# Fitting a minibinder to dihydrofolate reductase

How does a small helical protein cover a surface that mixes oily side chains with charged ones? It must bury the nonpolar groups closely without stranding the polar ones away from water. That is the problem at this site on a dihydrofolate reductase from the DPANN group.

Target sequence: MDLVLIAAVAENNVIGYQRKMPWHIPVDLQHFKELTTPYPVIMGRETFESIPEMFRPLPNRPNIVLTNNSAYYSDNIHVAHSIENALEQAEILNNKKAYVIGGEKVFKETLPLAQTLEITEVHREYNGDTFFPEINPKMWVETQRTTHSTVDQQPSFSFVSYGRII

Starting binder: MTKETAEELAEKSEELYEETGDPLEVSIKMINIIDKEGIEDADEIKTALDYVAGIDDDEAIEEAIEFLRGVR

Predicted starting complex, target first:
């Protein structure tokens, strides 16, 4: 099973501020849905709860939620109490791919295990309190890039794929 | 935001969807309207509009538009 990290990341490495993305880029949400469907998506509890209630669990994708709360429950999700257990559940559900979708702690813990990064590079700096882990150029090589120009008040951004250097 | 403003945004979203058939275009245009008009307390609506961009089912888009009506 290939493990993929998918995130939108500002120029200053910010991925969130006060449990929200500081930007609104609908094209990125469509891209996210297209890449992740129908594969398992792994996330921390705070990331799951940041999704508006009518859109969670994310449709047509097994949702795996990491939490230490043994009593945590939500309809139609899979609960995991460790990264190892989340990965085991994901492989049972789909032996080809799984996506890690956040937050910061989950990205940091899973980055050493990933084969691919699907990064939306948001071409602006934002104030933030959560960050994507460093993408070491000795470990990761850019394999694809598609750039979208600024439209109205939305920042320009690029969809960037990174492959692990073995 | 007021209840009337939330209803106006939902009505515009529905009209745009009827004209375009494209949830992505609805999301982009409605977020732009909110930002240009300086509509306050709109973070929850804009977040929901982000997720509208990924909808590809008519029933789901109608439910999302009704959800916008209830967000303030």
């Amino acid at each position: 099973m290939d493990l993929v990290l998918i995130a939108a990341v500002a120029e200053n490495n910010v991925i969130g501020y006060q449990r929200k993305m500081p930007w609104h880029i609908p094209v990125d949400l469509q891209h996210f849905k297209e890449l992740t469907t129908p594969y398992p998506v792994i996330m921390g509890r705070e990331t799951f709860e940041s999704i508006p209630e009518m859109f969670r669990p994310l449709p047509n994708r097994p949702n795996i939620v990491l939490t230490n709360n043994s009593a945590y429950y939500s309809d139609n999700i899979h609960v995991a109490h460790s990264i190892e257990n989340a990965l085991e559940q994901a492989e049972i559900l789909n032996n080809k791919k799984a996506y890690v979708i956040g937050g910061e702690k989950v990205f940091k813990e899973t980055l050493p295990l990933a084969q691919t990064l699907e990064i939306t590079e948001v071409h602006r700096e934002y104030n933030g309190d959560t960050f994507f882990p460093e993408i070491n150029p000795k470990m990761w090589v850019e394999t694809q890039r598609t750039t979208h120009s600024t439209v109205d008040q939305q920042p320009s951004f690029s969809f960037v794929s990174y492959g692990r250097i073995i | 935001m007021t209840k009337e403003t939330a209803e106006e945004l939902a009505e515009k979203s529905e009209e745009l969807y009827e004209e375009t058939g494209d949830p992505l275009e609805v999301s982009i245009k409605m977020i732009n309207i909110i930002d240009k008009e300086g509509i306050e307390d709109a973070d929850e609506i804009k977040t929901a509009l982000d997720y509208v961009a990924g909808i590809d089912d008519d029933e789901a888009i109608e439910e999302a538009i009704e959800f916008l009506r209830g967000v303030r």

Every complex here is a computed model, and every binding outcome is a prediction rather than a measurement. Each design is built from, and compared with, the best so far, called the template. Substituted residues always belong to the binder, and the residues they touch to the target.

## The helix facing the target's His24

Problem: The binder's Asp50 hydrogen-bonds to His24 and rests against Leu29. Is there any binding benefit from D50S?

Solution: No predicted benefit, no harm. Serine gives up both partners and touches Pro26 instead, apparently an even trade.

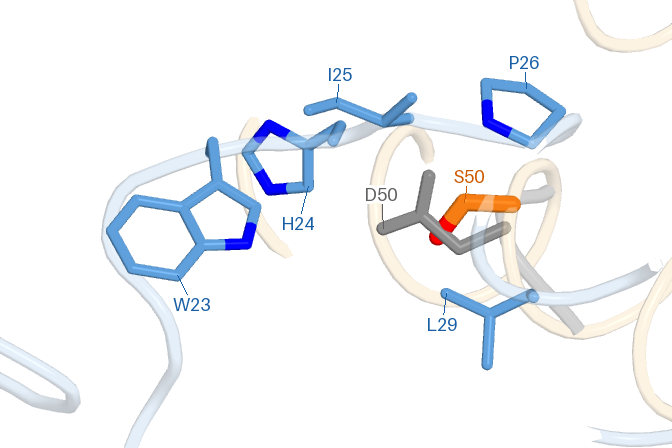
D50S near His24, Pro26 and Leu29, with the old side chain gray, the new one orange and target residues blue. The close-ups each come from a single predicted structure, whose polar contacts are dashed; the description keeps to bonds found in a majority of the models.

Problem: Lys46 lies against His24. Is K46D a help, a hindrance or neither?

Solution: A severe predicted hindrance. The model finds no reliable placement for the binder, so contacts cannot explain it. Aspartate may be too short, or may repel the binder's nearby Asp43 and Asp50.

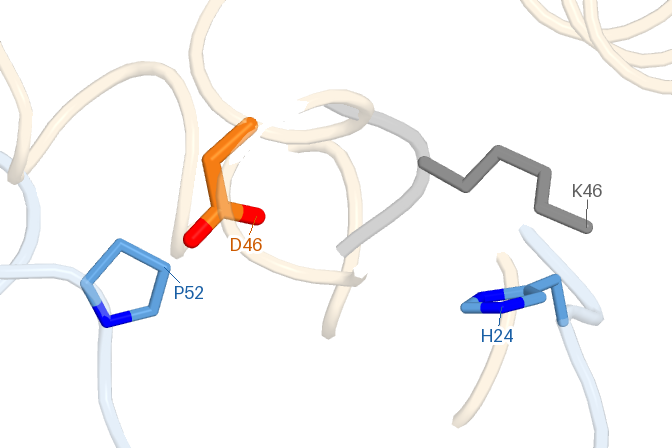
K46D laid onto the template's pose, near His24 and Pro52.

Problem: Return to Asp50, beside His24 and Leu29. Which direction does binding move with D50N?

Solution: Nowhere; the prediction stays flat. Asparagine keeps both neighbours and hydrogen-bonds to the backbone of Ile25. The negative charge seems dispensable.

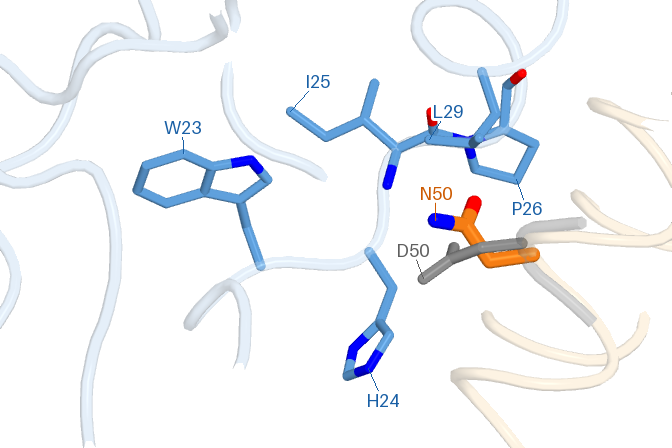
D50N with His24, Ile25 and Leu29.

## The surfaces around the target's Phe55 and Pro26

Problem: Tyr51 sits among the target's Leu29, Ile51, Pro52 and Phe55, while Val71 has no lasting contact. Do Y51W and V71Y together make a better binder?

Solution: Yes, a better predicted binder, and the new template. Trp51 keeps those partners and also reaches Phe32 and Leu58, while Tyr71 finds no steady partner. The larger ring probably fills the hydrophobic pocket more fully, though this design cannot separate the substitutions.

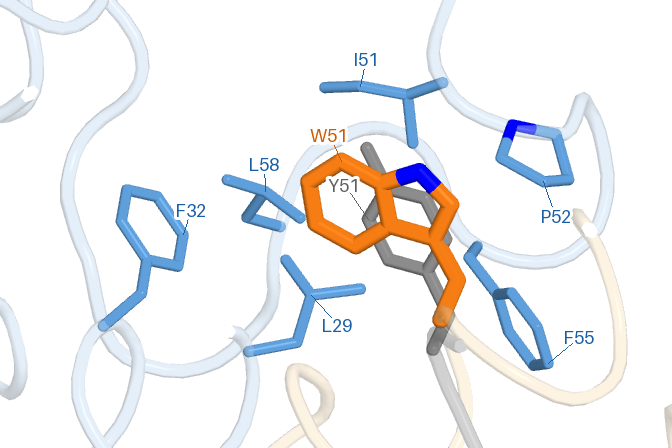
Y51W among the target's Leu29, Phe32, Ile51, Pro52, Phe55 and Leu58.

Problem: Leu24 covers Pro26, Val27 and Gln30; Asp56 touches Lys33 and hydrogen-bonds to Asn60. Do L24I and D56F bring any benefit?

Solution: None; they are a large predicted liability. Ile24 keeps only Gln30, and Phe56 only Lys33. Either the lost packing or the lost hydrogen bonds could be responsible.

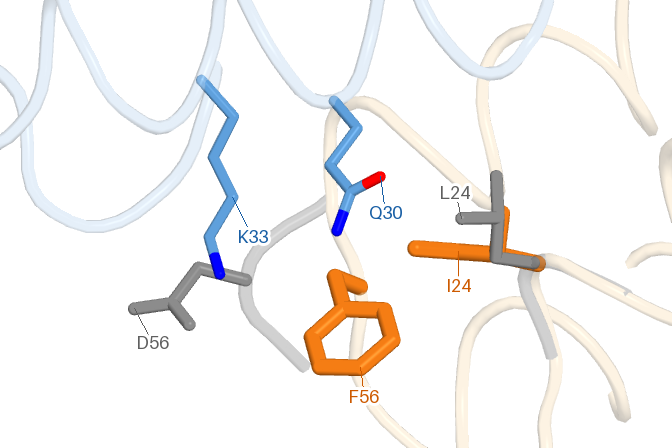
D56F and L24I near Gln30 and Lys33, with the old binder laid onto the new pose.

Problem: Ile31 contacts His24 and Pro26, and Ala53 nestles against Pro26, Leu29 and Gln30. What is the verdict on I31Y with A53W?

Solution: A major hindrance in the model. Tyr31 keeps both partners, but Trp53 holds none steadily. Tryptophan may not fit alanine's space, although tyrosine could share the blame.

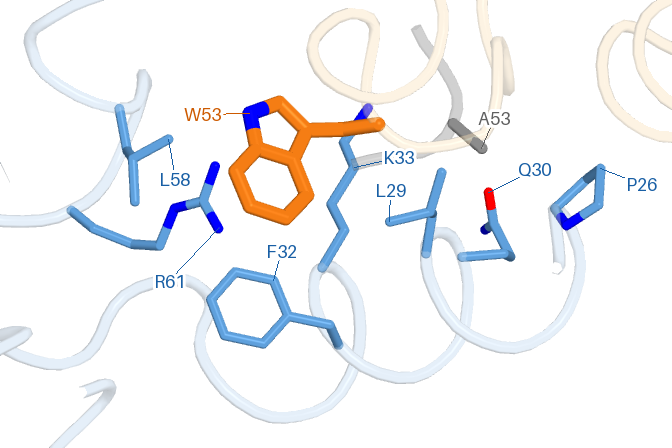
A53W near Pro26, Leu29 and Gln30.

Problem: Ala48 grazes Pro52, Met54 and Phe55, and Glu63 grazes the latter two. Which way does binding move with A48N and E63A?

Solution: Predicted binding stays level. Asn48 settles against Phe55, while Ala63 remains marginal. Both positions seem peripheral, unless their effects cancel.

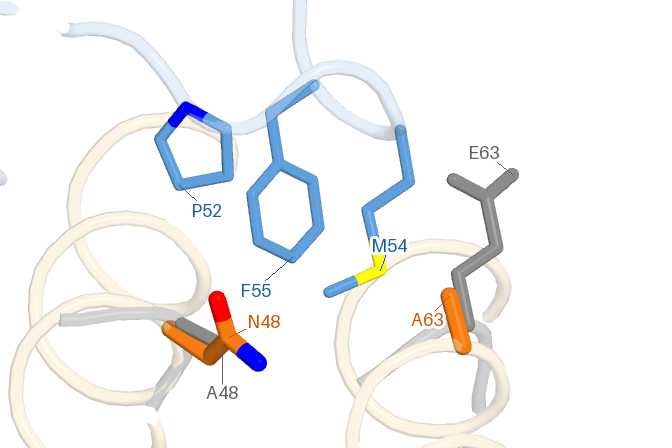
A48N and E63A near Pro52, Met54 and Phe55.

Problem: Consider Ile31 alone, against His24 and Pro26. Does I31V give a better binder than the template?

Solution: No, it is predicted to be much poorer. Valine, one carbon smaller, scarcely reaches either residue, and the binder's Asp50 also loses Pro26. Isoleucine's reach appears to matter.

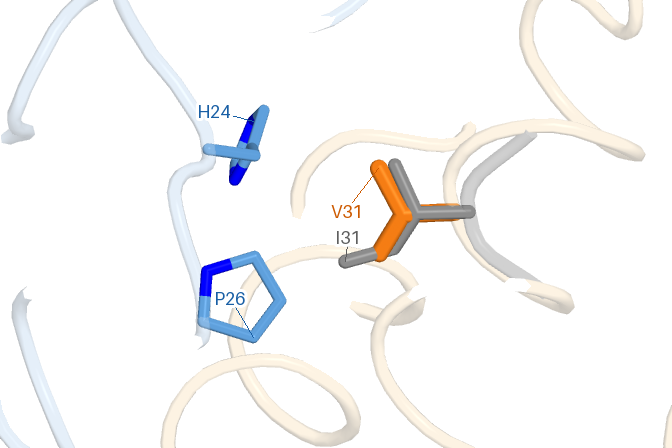
I31V beside His24 and Pro26.

Problem: Ile31 has those same partners, and the binder's Ile55 lies on the target's Phe55 and Pro59. Is anything gained from I31N with I55L?

Solution: Nothing; the predicted cost is large. Leu55 preserves its contacts, whereas Asn31 hardly meets the target. Given the valine result, the shorter, polar asparagine is the likelier culprit.

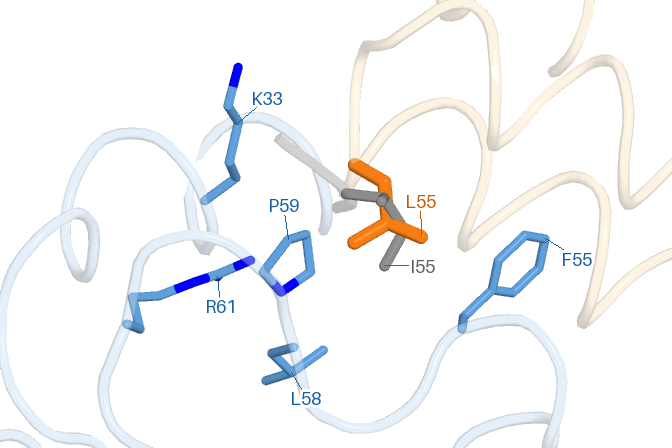
I55L beside the target's Phe55 and Pro59.

Problem: Ile28 rests on Pro26, and Ala60 on Phe55. Do I28W and A60F help, hinder or neither?

Solution: They hinder predicted binding heavily. Both rings keep the old partners and Trp28 adds Val151, but the binder's Ala53 loses Leu29 and Gln30. Extra bulk may wedge the surfaces apart.

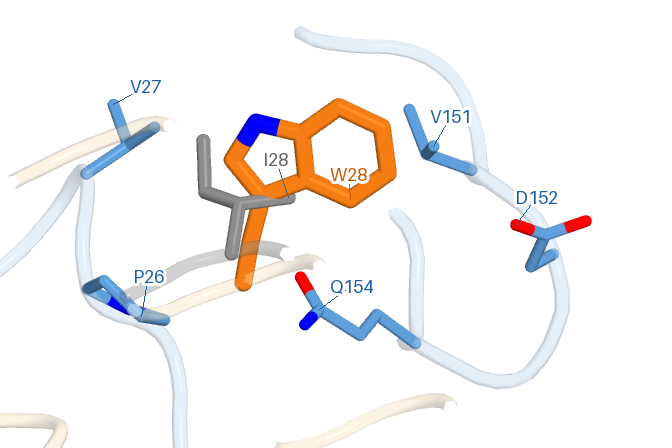
I28W with Pro26 and Val151.

## Helix 4 and the target's Met54

Problem: Take Ala60 alone, against Phe55. Where does binding go with A60R?

Solution: Sharply downward, in the prediction. Arginine trades Phe55 for a hydrogen bond to the backbone of Met54, and the binder's Trp51 loses Phe32. As with phenylalanine, a large side chain here may disturb the seating.

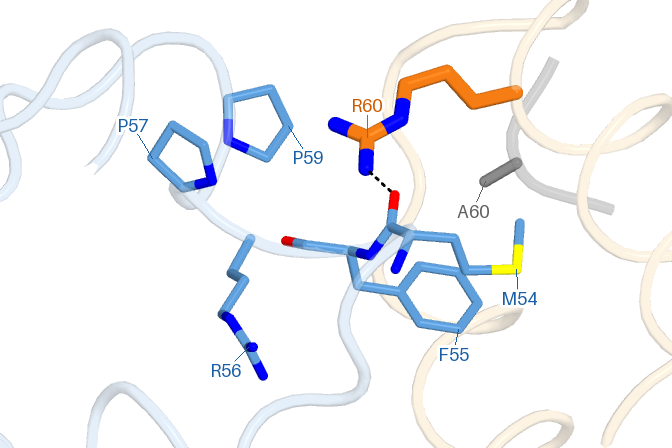
A60R near the target's Met54 and Phe55.

Problem: Phe67 leans on Met54. Is the F67W version a better binder?

Solution: No, the two are predicted to be on par. Tryptophan also leans on Met54, so either ring seems sufficient.

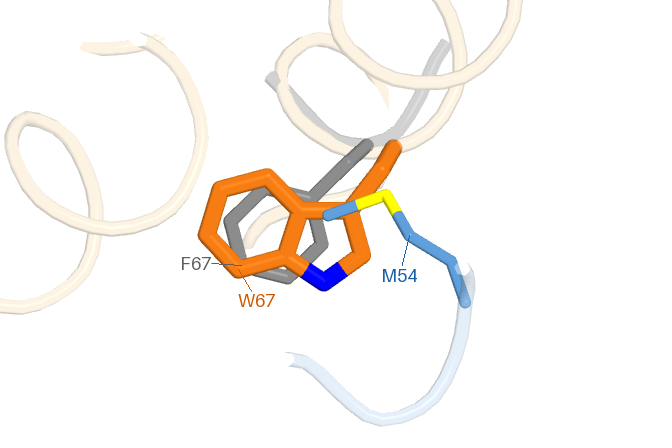
F67W beside Met54.

## The face formed by helices 2 and 3

Problem: Asp50 now touches His24, Pro26 and Leu29 and hydrogen-bonds to the Ile25 backbone; Asp56 engages Lys33 and Asn60. Is there any benefit from D50Y with D56N?

Solution: None; the model shows a serious liability. Tyr50 reaches Met21 but loses Pro26 and the hydrogen bond, Asn56 lets go of Asn60, and the binder's Trp51 loses Phe32. Crowding and lost polar contacts are both plausible causes.

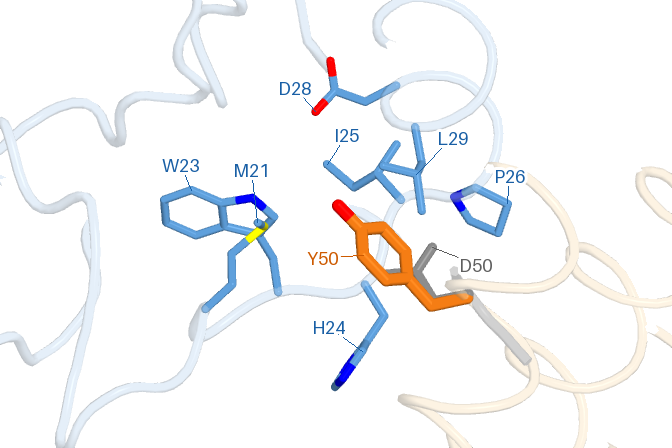
D50Y among Met21, His24, Ile25 and Leu29.

Problem: Trp51 fills the pocket lined by the target's Leu29, Phe32, Ile51, Pro52, Phe55 and Leu58. What is the verdict on W51V?

Solution: A large predicted hindrance. Valine retains only Pro52 and Phe55. Being hydrophobic is apparently not enough without the volume to fill the pocket.

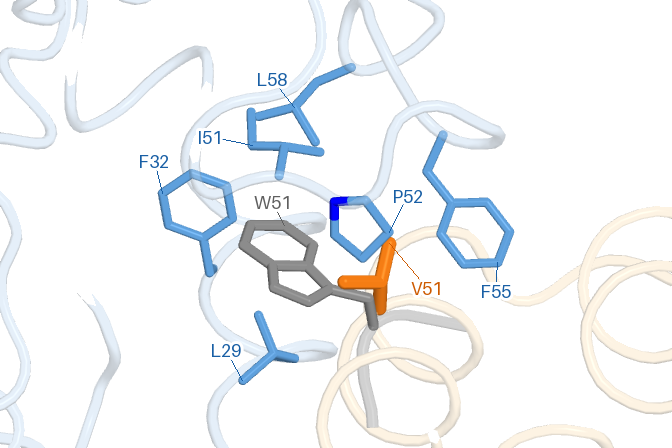
W51V among the target's Leu29, Phe32, Pro52, Phe55 and Leu58.

Problem: Asp35 only brushes Gln153. Which direction does binding take with D35S?

Solution: Steeply downward, as modelled. Serine actually packs against Gln153, so the local contact does not explain the drop. Elsewhere the binder's Val52 loses Phe55 and its Ala53 loses Leu29, hinting at a shifted pose.

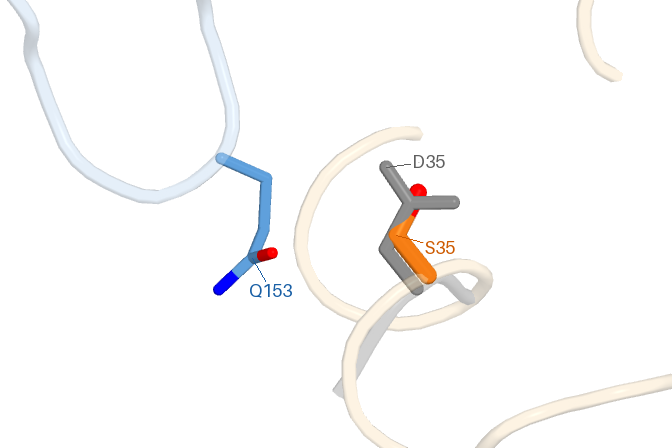
D35S beside Gln153.

Problem: Leu24 spans Pro26, Val27 and Gln30. Does L24P make a better binder?

Solution: No, a poorer one by prediction. Proline keeps only Gln30, as isoleucine did. It probably covers this patch less well, and it can also strain a helix.

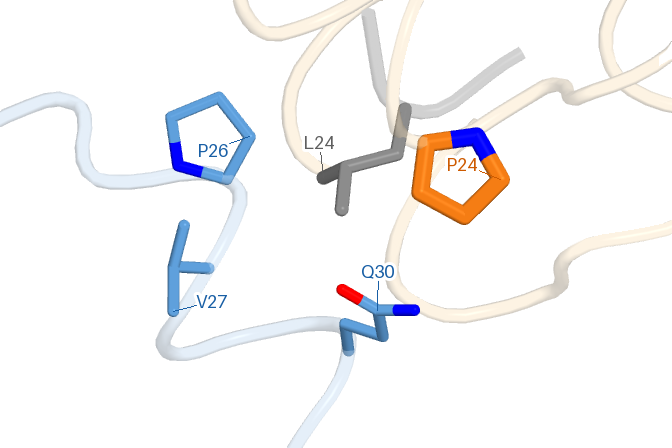
L24P near Pro26, Val27 and Gln30.

Problem: Asp50 still meets His24, Ile25, Pro26 and Leu29. Is there any benefit from D50S on the present template?

Solution: Yes, a predicted benefit, and this becomes the template. Serine touches only Pro26, with the other contacts unchanged. The same substitution was neutral before Trp51 and Tyr71 arrived, so context seems to matter. Perhaps a small, uncharged residue is easier to bury beside tryptophan, though the contacts do not establish this.

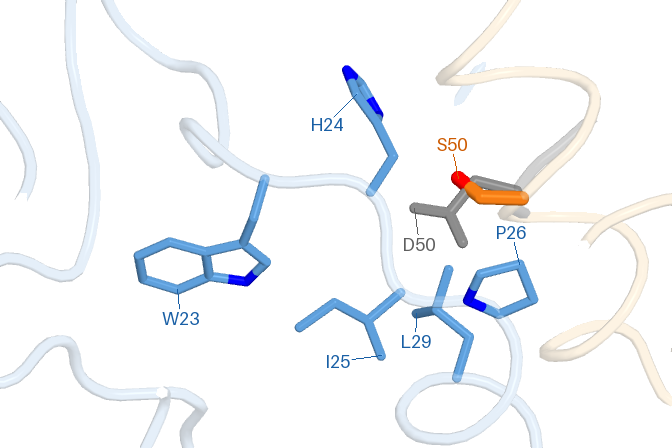
D50S with His24, Ile25, Pro26 and Leu29.

Problem: In this template, Leu24 touches Pro26 and Val27. Is L24M a help, a hindrance or neither?

Solution: A predicted hindrance. Methionine keeps both and adds Gln30, so lost contacts are not the explanation. Its flexible chain may cost more to hold in place.

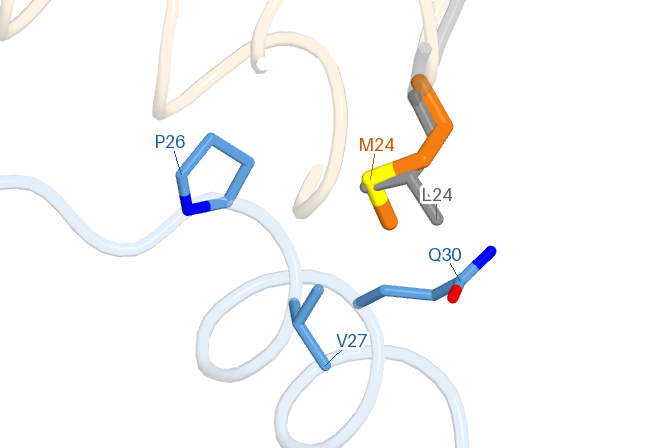
L24M with Pro26, Val27 and Gln30.

Problem: Ala48 skims Pro52, Met54 and Phe55, and Ile65 has no steady partner. Which way does binding move with A48N and I65V?

Solution: Downward, the model predicts. Asn48 packs against Pro52 and Met54, and Val65 stays out of contact, but the binder's Ile31 loses His24 and its Ser50 loses Pro26. A48N was tolerated in another pairing, so the cause could be I65V or the changed context.

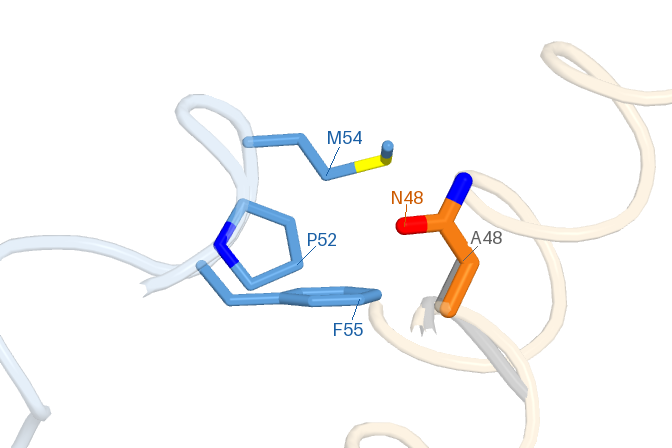
A48N near Pro52, Met54 and Phe55.

## What the target asks of a binder

The best design carries D50S, Y51W and V71Y. It is predicted to bind better than the start, with a confidently modelled interface.

Its sequence: MTKETAEELAEKSEELYEETGDPLEVSIKMINIIDKEGIEDADEIKTALSWVAGIDDDEAIEEAIEFLRGYR

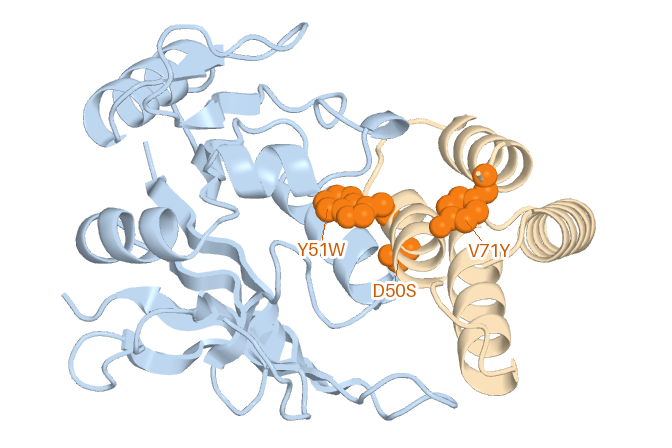
The whole final complex, with the target pale blue, the binder pale orange and side chains that differ from the start as orange spheres.

The predictions favor a large aromatic anchor at binder position 51, with tryptophan filling the pocket around the target's Leu29, Phe32 and Phe55. Beside it they favor a small, uncharged serine at 50. The target's Pro26 is best covered by the binder's Leu24 and Ile31, where even similar hydrophobic replacements fare worse.

They also favor keeping the binder's Lys46 against the target's His24, its Asp35 near Gln153 and, less certainly, its Asp56 by Lys33 and Asn60. Binder position 67 accepts either phenylalanine or tryptophan.

The things to avoid are an acid at binder position 46, shorter side chains at 31 or 51, and bulk at 60. Large rings at 28, 50 and 53 are suspect too, though each is tested only in a pair. On this surface, an added contact seems worth little if it unseats the others.